User: An exposed tyrosine sits among the strands of this target, the NBR1-Ig-like domain-containing protein from Thermomonosporaceae. What suits a minibinder to that surface?

Target: MRASNPPAAPPRHRGDAATFIADITLPDCTRVGTGKTVTKVWRLKNSGKVPWEGYSLRRIDVPQRADQCQTISDVPIDDTRPGKMVDIRTDITTPRKPGLCYVRFKMVDASGKVAFPGSRPVNFQIIVQ

Starting binder: VKITEAMKMADKINETLKKDNSEEALLLLKKEVENSKKLSEYEKEQLINMAQDIFDTLRGNYEI

Predicted complex (target, then binder):
């Protein structure tokens, strides 16, 4: 793979780092019916040296378009010590019309500041039909 | 049930990358999306980002 440059921005807190482990539910391009509420679960790992306390995944494509899946804006992340994994859960409500839901989140710290400004967003991708 | 052009493209991206997760396959898919006359600019942005995310996930765990 030809790598682009690494993210230019360091983590907000020195030594902080996160690793995406798995889509526990709703793997990419899972089909979900229109007007349904289902639960998305991501698994992440605190791969840095900073304890996560009061962190959240914050939806970044705001305001939420009516034709996209609806979620809460800030999905809480359980307190997670360095080296530990955490499952992060949120409900997703699909729109009434067929289409794509592509929804992106960035991790924010307890003060509401983006923890990893240069990061690749955490996301879900659903085919609604 | 109506199947949109964006849904068809998402399926194609997902199926193609599962069979061939090369950088060349990713590039060709992104170009197909960019050149489509049937997708809105919003849908193009969605699909290009989705393609990148699918590609990265298939290669394993990654640092956020």
């Amino acid at each position: 793979m030809r790598a682009s440059n690494p993210p230019a921005a360091p983590p907000r807190h020195r030594g902080d780092a996160a690793t995406f482990i798995a889509d526990i539910t709703l793997p990419d391009c899972t089909r979900v019916g229109t007007g349904k509420t289902v639960t998305k679960v991501w698994r992440l790992k605190n791969s840095g040296k900073v304890p996560w306390e009061g962190y959240s995944l914050r939806r970044i494509d705001v305001p939420q378009r009516a034709d996209q899946c609806q979620t809460i804006s800030d999905v809480p992340i359980d307190d997670t010590r360095p080296g530990k994994m955490v499952d992060i859960r949120t409900d997703i409500t699909t729109p009434r019309k067929p289409g794509l839901c592509y929804v992106r989140f960035k991790m924010v710290d307890a003060s509401g500041k983006v923890a990893f400004p240069g990061s690749r967003p955490v996301n879900f991708q659903i085919i609604v039909q | 049930v109506k199947i949109t052009e964006a849904m068809k493209m998402a399926d194609k991206i997902n199926e193609t990358l599962k069979k061939d997760n090369s950088e060349e396959a990713l590039l060709l898919l992104k170009k197909e999306v960019e050149n489509s006359k049937k997708l809105s600019e919003y849908e193009k942005e969605q699909l290009i980002n989705m393609a990148q995310d699918i590609f990265d996930t298939l290669r394993g765990n990654y640092e956020i």

Expert: The structures and binding effects here are all computed, not measured. That tyrosine is the target's Y102, which the binder's third helix covers. The first helix meets target L100, and the tail pairs with the strand carrying target A18 and F20.

User: The first candidate is F55N/T57M. Binder F55 has no steady contact, and T57 grazes target F20, D23 and D28. Is it worth keeping?

Expert: No, predicted binding declines. Neither new residue holds a contact, and methionine may be a poor match for those aspartates.

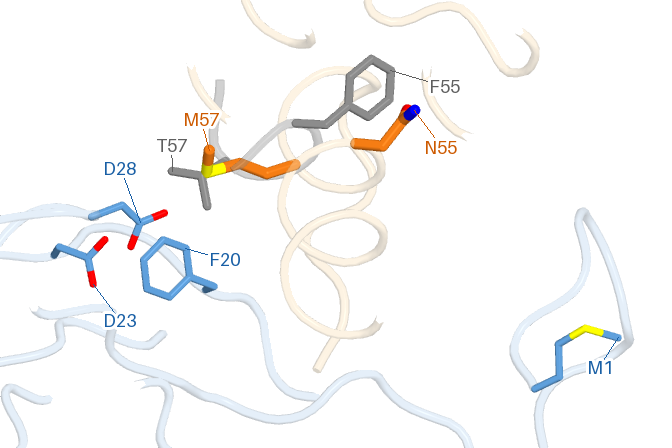
F55N/T57M near target F20, D23 and D28, with old side chains gray, new ones orange and target residues blue. Throughout, dashed lines are the polar contacts of just the one model drawn; only those that persist from model to model count as bonds in the text.

User: Binder E23 brushes target R2. After E23I/F55A, how well does it bind?

Expert: Less well than the start, by prediction. I23 only skims target M1, and A55 makes no steady contact. Both candidates remove F55, which might support the binder's fold.

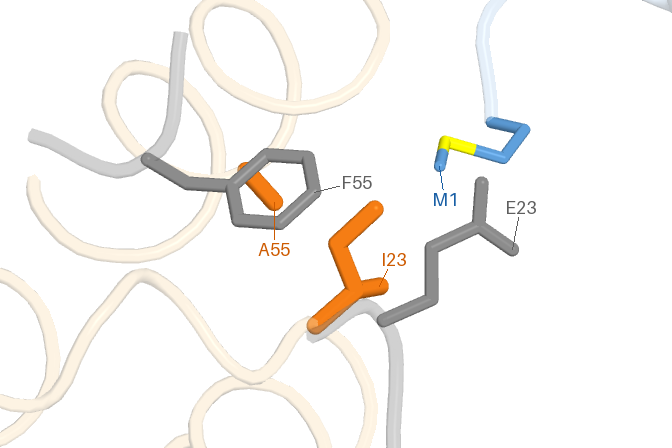
E23I/F55A with target M1, the old binder laid onto the new pose.

User: Binder D53 hydrogen-bonds to target Y102 and N123, N61 rests on target I21, and E23 and E63 are peripheral. Does E23A/D53N/N61I/E63Y weaken binding?

Expert: Yes, greatly, by prediction. No reliable pose emerges, so contacts cannot single out a cause.

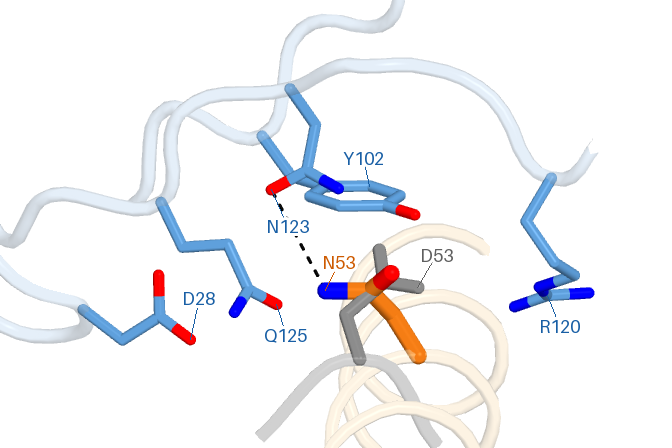
D53N with target Y102, R120 and N123.

User: Binder D11 forms a salt bridge with target R31. With D11E/D53N, would binding strengthen?

Expert: No, it is expected to weaken. E11 keeps the bridge, while N53 holds target N123 but loses Y102. A carboxylate may suit this spot near target R120 better than an amide.

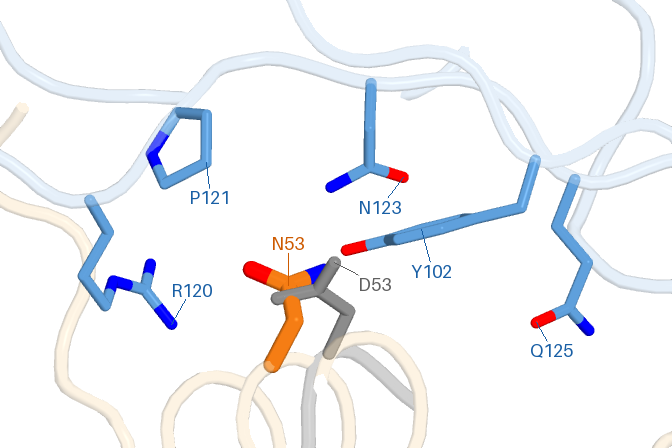
D53N with target Y102, R120 and N123.

User: Binder N49 lies against target Y102, and T57 hardly engages. Is N49D/T57K worth adopting?

Expert: Yes, predicted binding improves, making this the best design so far. D49 stays on Y102. K57 lies along target F20, forms salt bridges with D23 and D28, and hydrogen-bonds to N123. A long, positive side chain plausibly complements this acidic patch, though D49 may contribute.

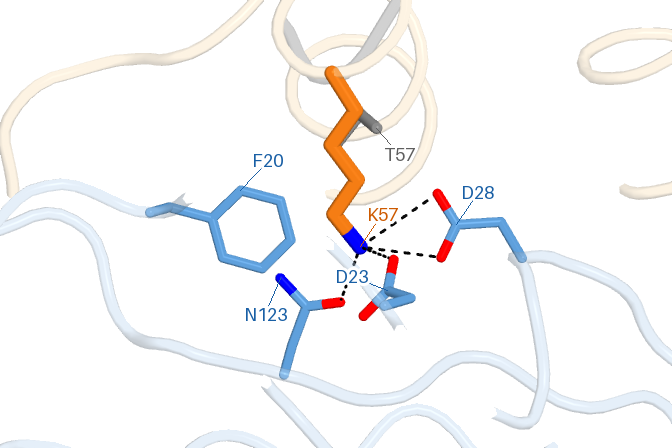
T57K with target F20, D23, D28 and N123.

User: Next, K57Q/E63S replaces that lysine and a glutamate skimming target A18 and T19. How does it bind?

Expert: Far less well, as modelled. S63 remains marginal, and Q57 only brushes target D28. Glutamine cannot form salt bridges, which likely matters.

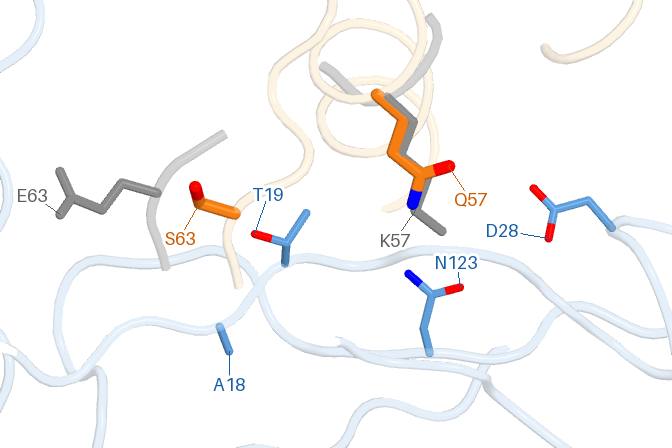
K57Q/E63S with target A18, T19, D28 and N123, the old binder laid onto the new pose.

User: Binder K2 grazes target P98. Does K2E/K57T, again replacing K57, weaken binding?

Expert: Yes, the predicted loss is large. E2 still grazes P98, while short, neutral T57 barely reaches the aspartates. That again points to the lysine.

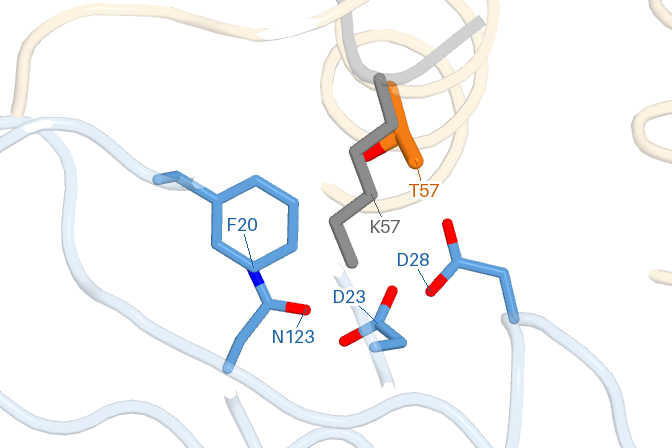
K57T with target F20, D23, D28 and N123.

User: Binder D49 touches target Y102, and D53 now bonds with Y102, N123 and R120. Would D49I/D53Q strengthen binding?

Expert: No, it would weaken sharply in the model. I49 still meets Y102, but Q53 retains only N123. Removing negative charge beside the target's arginines is a likely cause.

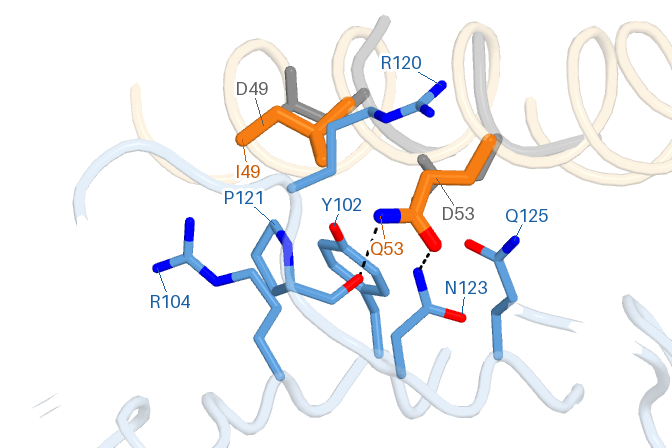
D49I/D53Q with target Y102, R104, R120 and N123.

User: Binder I54 sits on target D28 and Q125, and Y62 pairs its backbone with target F20. Is I54L/Y62I worth keeping?

Expert: No, computed binding falls steeply. I62 preserves the pairing, but L54 barely meets either partner, and binder K57 stops lying against D28. Side-chain shape may matter at either position.

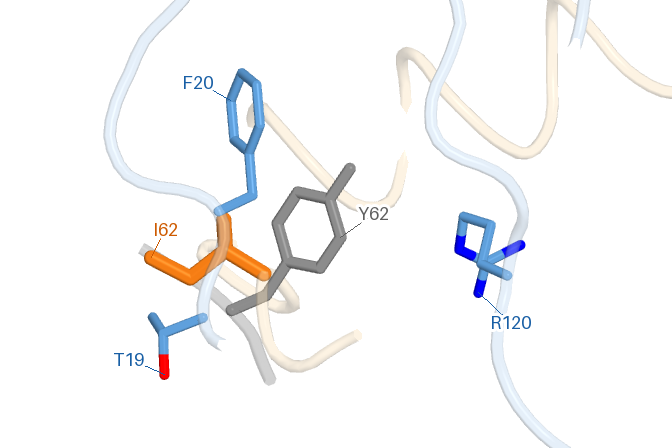
Y62I with target T19, F20 and R120.

User: Binder A10 rests on target L100, and Q46 on target Y102. How does A10P/Q46E fare?

Expert: It is predicted to bind less well than the best design so far. E46 stays on Y102, and P10 adds target C29 and I127. Proline's strain on a helix may outweigh those contacts.

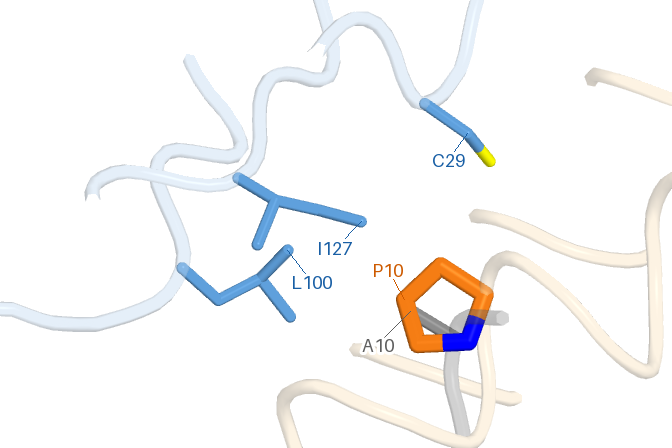
A10P with target C29, L100 and I127.

User: Binder K2 is marginal, while I64 nestles among target A18, T19, F20, L44 and V122. Does K2I/I64V weaken binding?

Expert: No, it is predicted to strengthen it, so both replacements carry forward. I2 settles on target P98, and V64 keeps the backbone bond to A18 and most of the packing. Better nonpolar fit at either end could explain it.

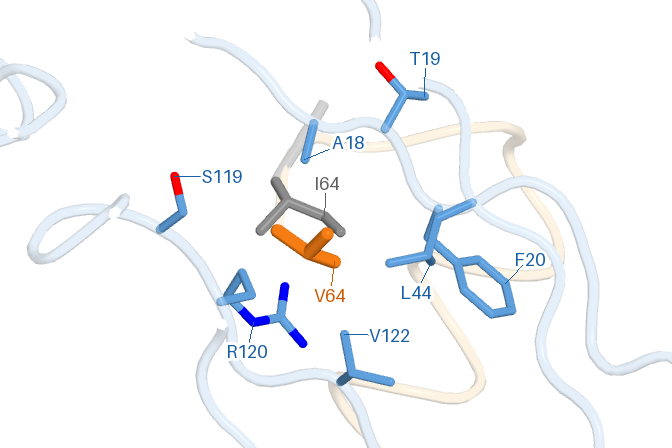
I64V with target A18, F20, L44 and V122.

User: Binder D11 and D56 form salt bridges with target R31 and R120, respectively. Would D11E/D56L bind more strongly?

Expert: Yes, by prediction, and it becomes the best design so far. The longer E11 keeps R31 and reaches target I127. L56 gives up its bridge, though leucine may steady the helix. E11's earlier setback thus may reflect its partner, D53N.

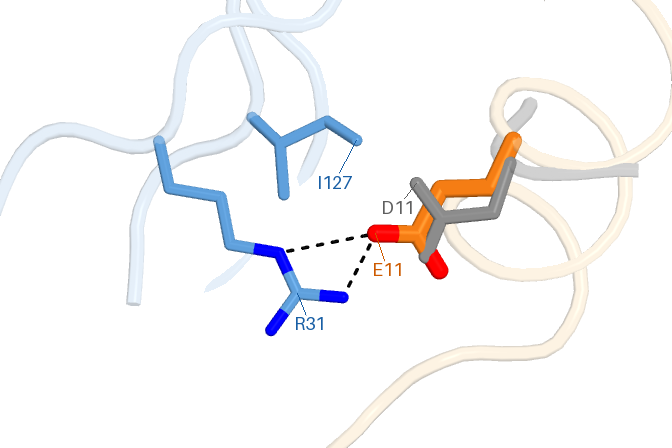
D11E with target R31 and I127.

User: Binder V1 touches target Q129, N14 touches C29, Q46 touches Y102, and I54 touches D28 and Q125. Is V1Q/N14L/Q46N/I54M worth adopting?

Expert: Yes, modelled binding improves, and all are kept. Q1 loosens, N46 and M54 retain their partners, and L14 adds target D28. Leucine may cover this patch better, and flexible methionine may fit where leucine at 54 did not, but no replacement is isolated.

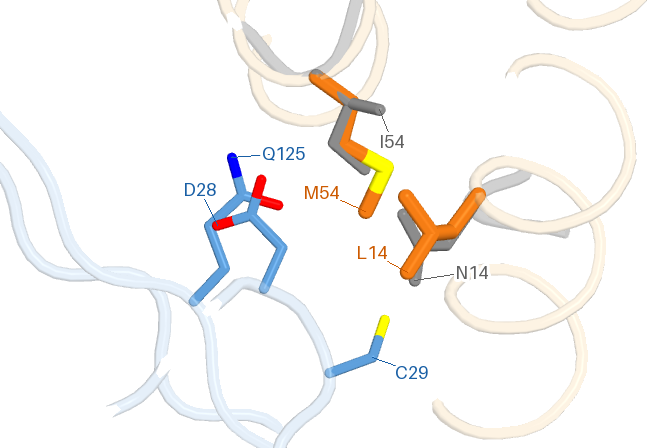
N14L/I54M with target D28, C29 and Q125.

User: Binder N21 and L28 have no steady target contacts. How does N21P/L28K bind?

Expert: It is expected to bind about as well as before, and it is not adopted. Both positions stay off the interface.

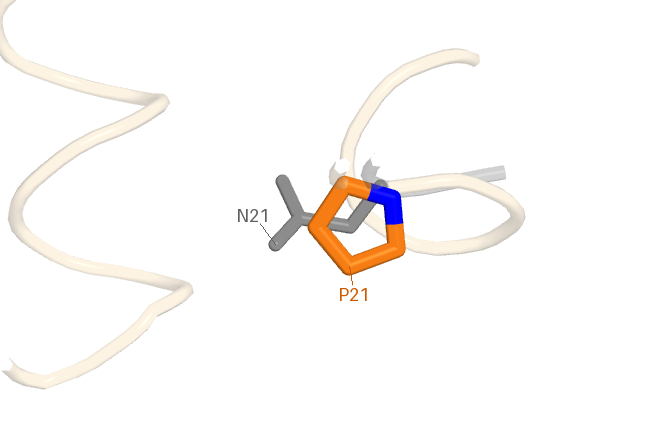
N21P, with no target residue near enough to draw.

User: Binder Q1 brushes target Q129, and E11 meets target R31 and I127. Does Q1D/E11D weaken binding?

Expert: No, predicted binding looks unaffected, and Q1 and E11 stay. D1 makes no steady contact, and D11 keeps only R31, suggesting the I127 contact adds little.

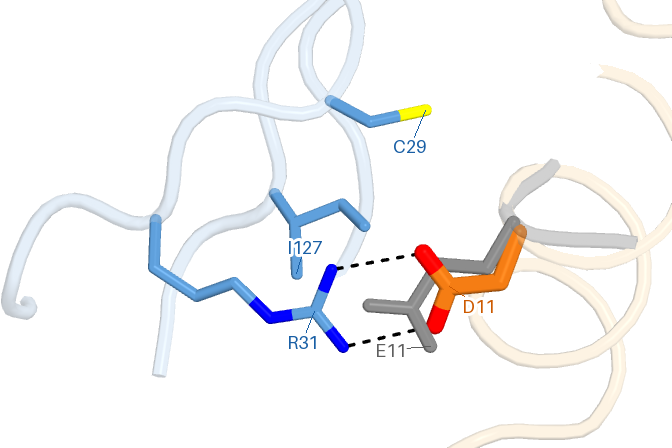
E11D with target C29, R31 and I127.

User: Binder Y42 hydrogen-bonds to target R65 and Q68, while L56 skims target R120. Would Y42L/L56P strengthen binding?

Expert: No, it is expected to weaken greatly. Neither new residue holds a contact. Leucine cannot make the tyrosine's hydrogen bonds, and proline may distort the main binding helix.

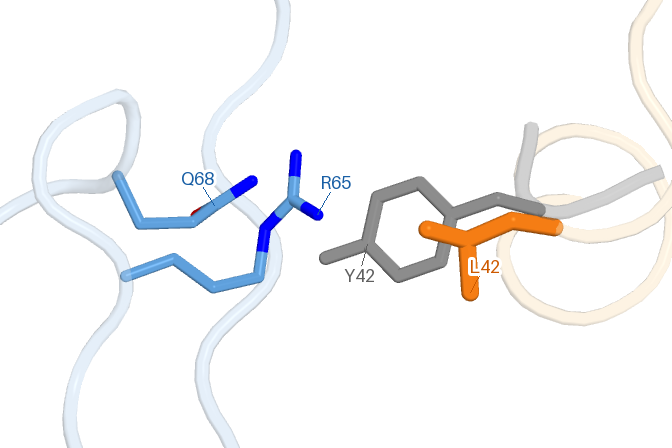
Y42L with target R65 and Q68.

User: Binder D49 touches target Y102 and now bridges to R104 and R120, while E63 remains peripheral. Is D49E/E63K worth keeping?

Expert: Not especially, as computed binding barely changes. E49 loses R104 but retains Y102 and R120, so either acid seems adequate. K63 stays marginal.

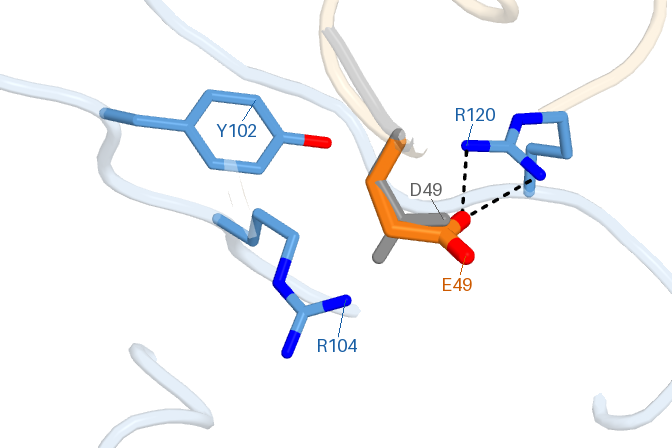
D49E with target Y102, R104 and R120.

User: Which design is best overall, and what does this target want?

Expert: The best carries V1Q/K2I/D11E/N14L/Q46N/N49D/I54M/D56L/T57K/I64V and is predicted to bind far better than the start.

Final binder: QIITEAMKMAEKILETLKKDNSEEALLLLKKEVENSKKLSEYEKENLIDMAQDMFLKLRGNYEV

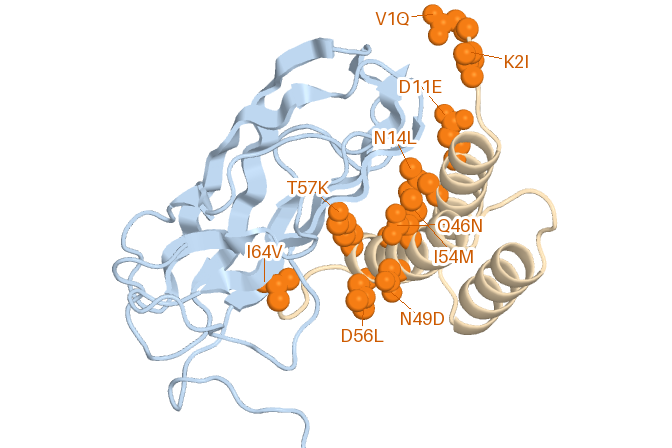
The final complex, target pale blue and binder pale orange, with changed side chains as orange spheres.

The predictions favor lysine at binder position 57, facing target D23 and D28, and acids at 49 and 53, by target Y102 and R120. Either acid at 11 serves target R31. Binder A6, M7, A10, L47 and M50 give nonpolar cover to target L100, although they are largely untested.

The favored design also has nonpolar side chains at binder 2, 14, 54 and 64, Y42 bonding to target R65 and Q68, and a tail paired with target A18 and F20. Since replacements always come in groups, individual credit remains an inference. The predictions discourage neutralizing binder 53 or 57, removing F55, Y42 or Y62, and placing proline within the binding helices.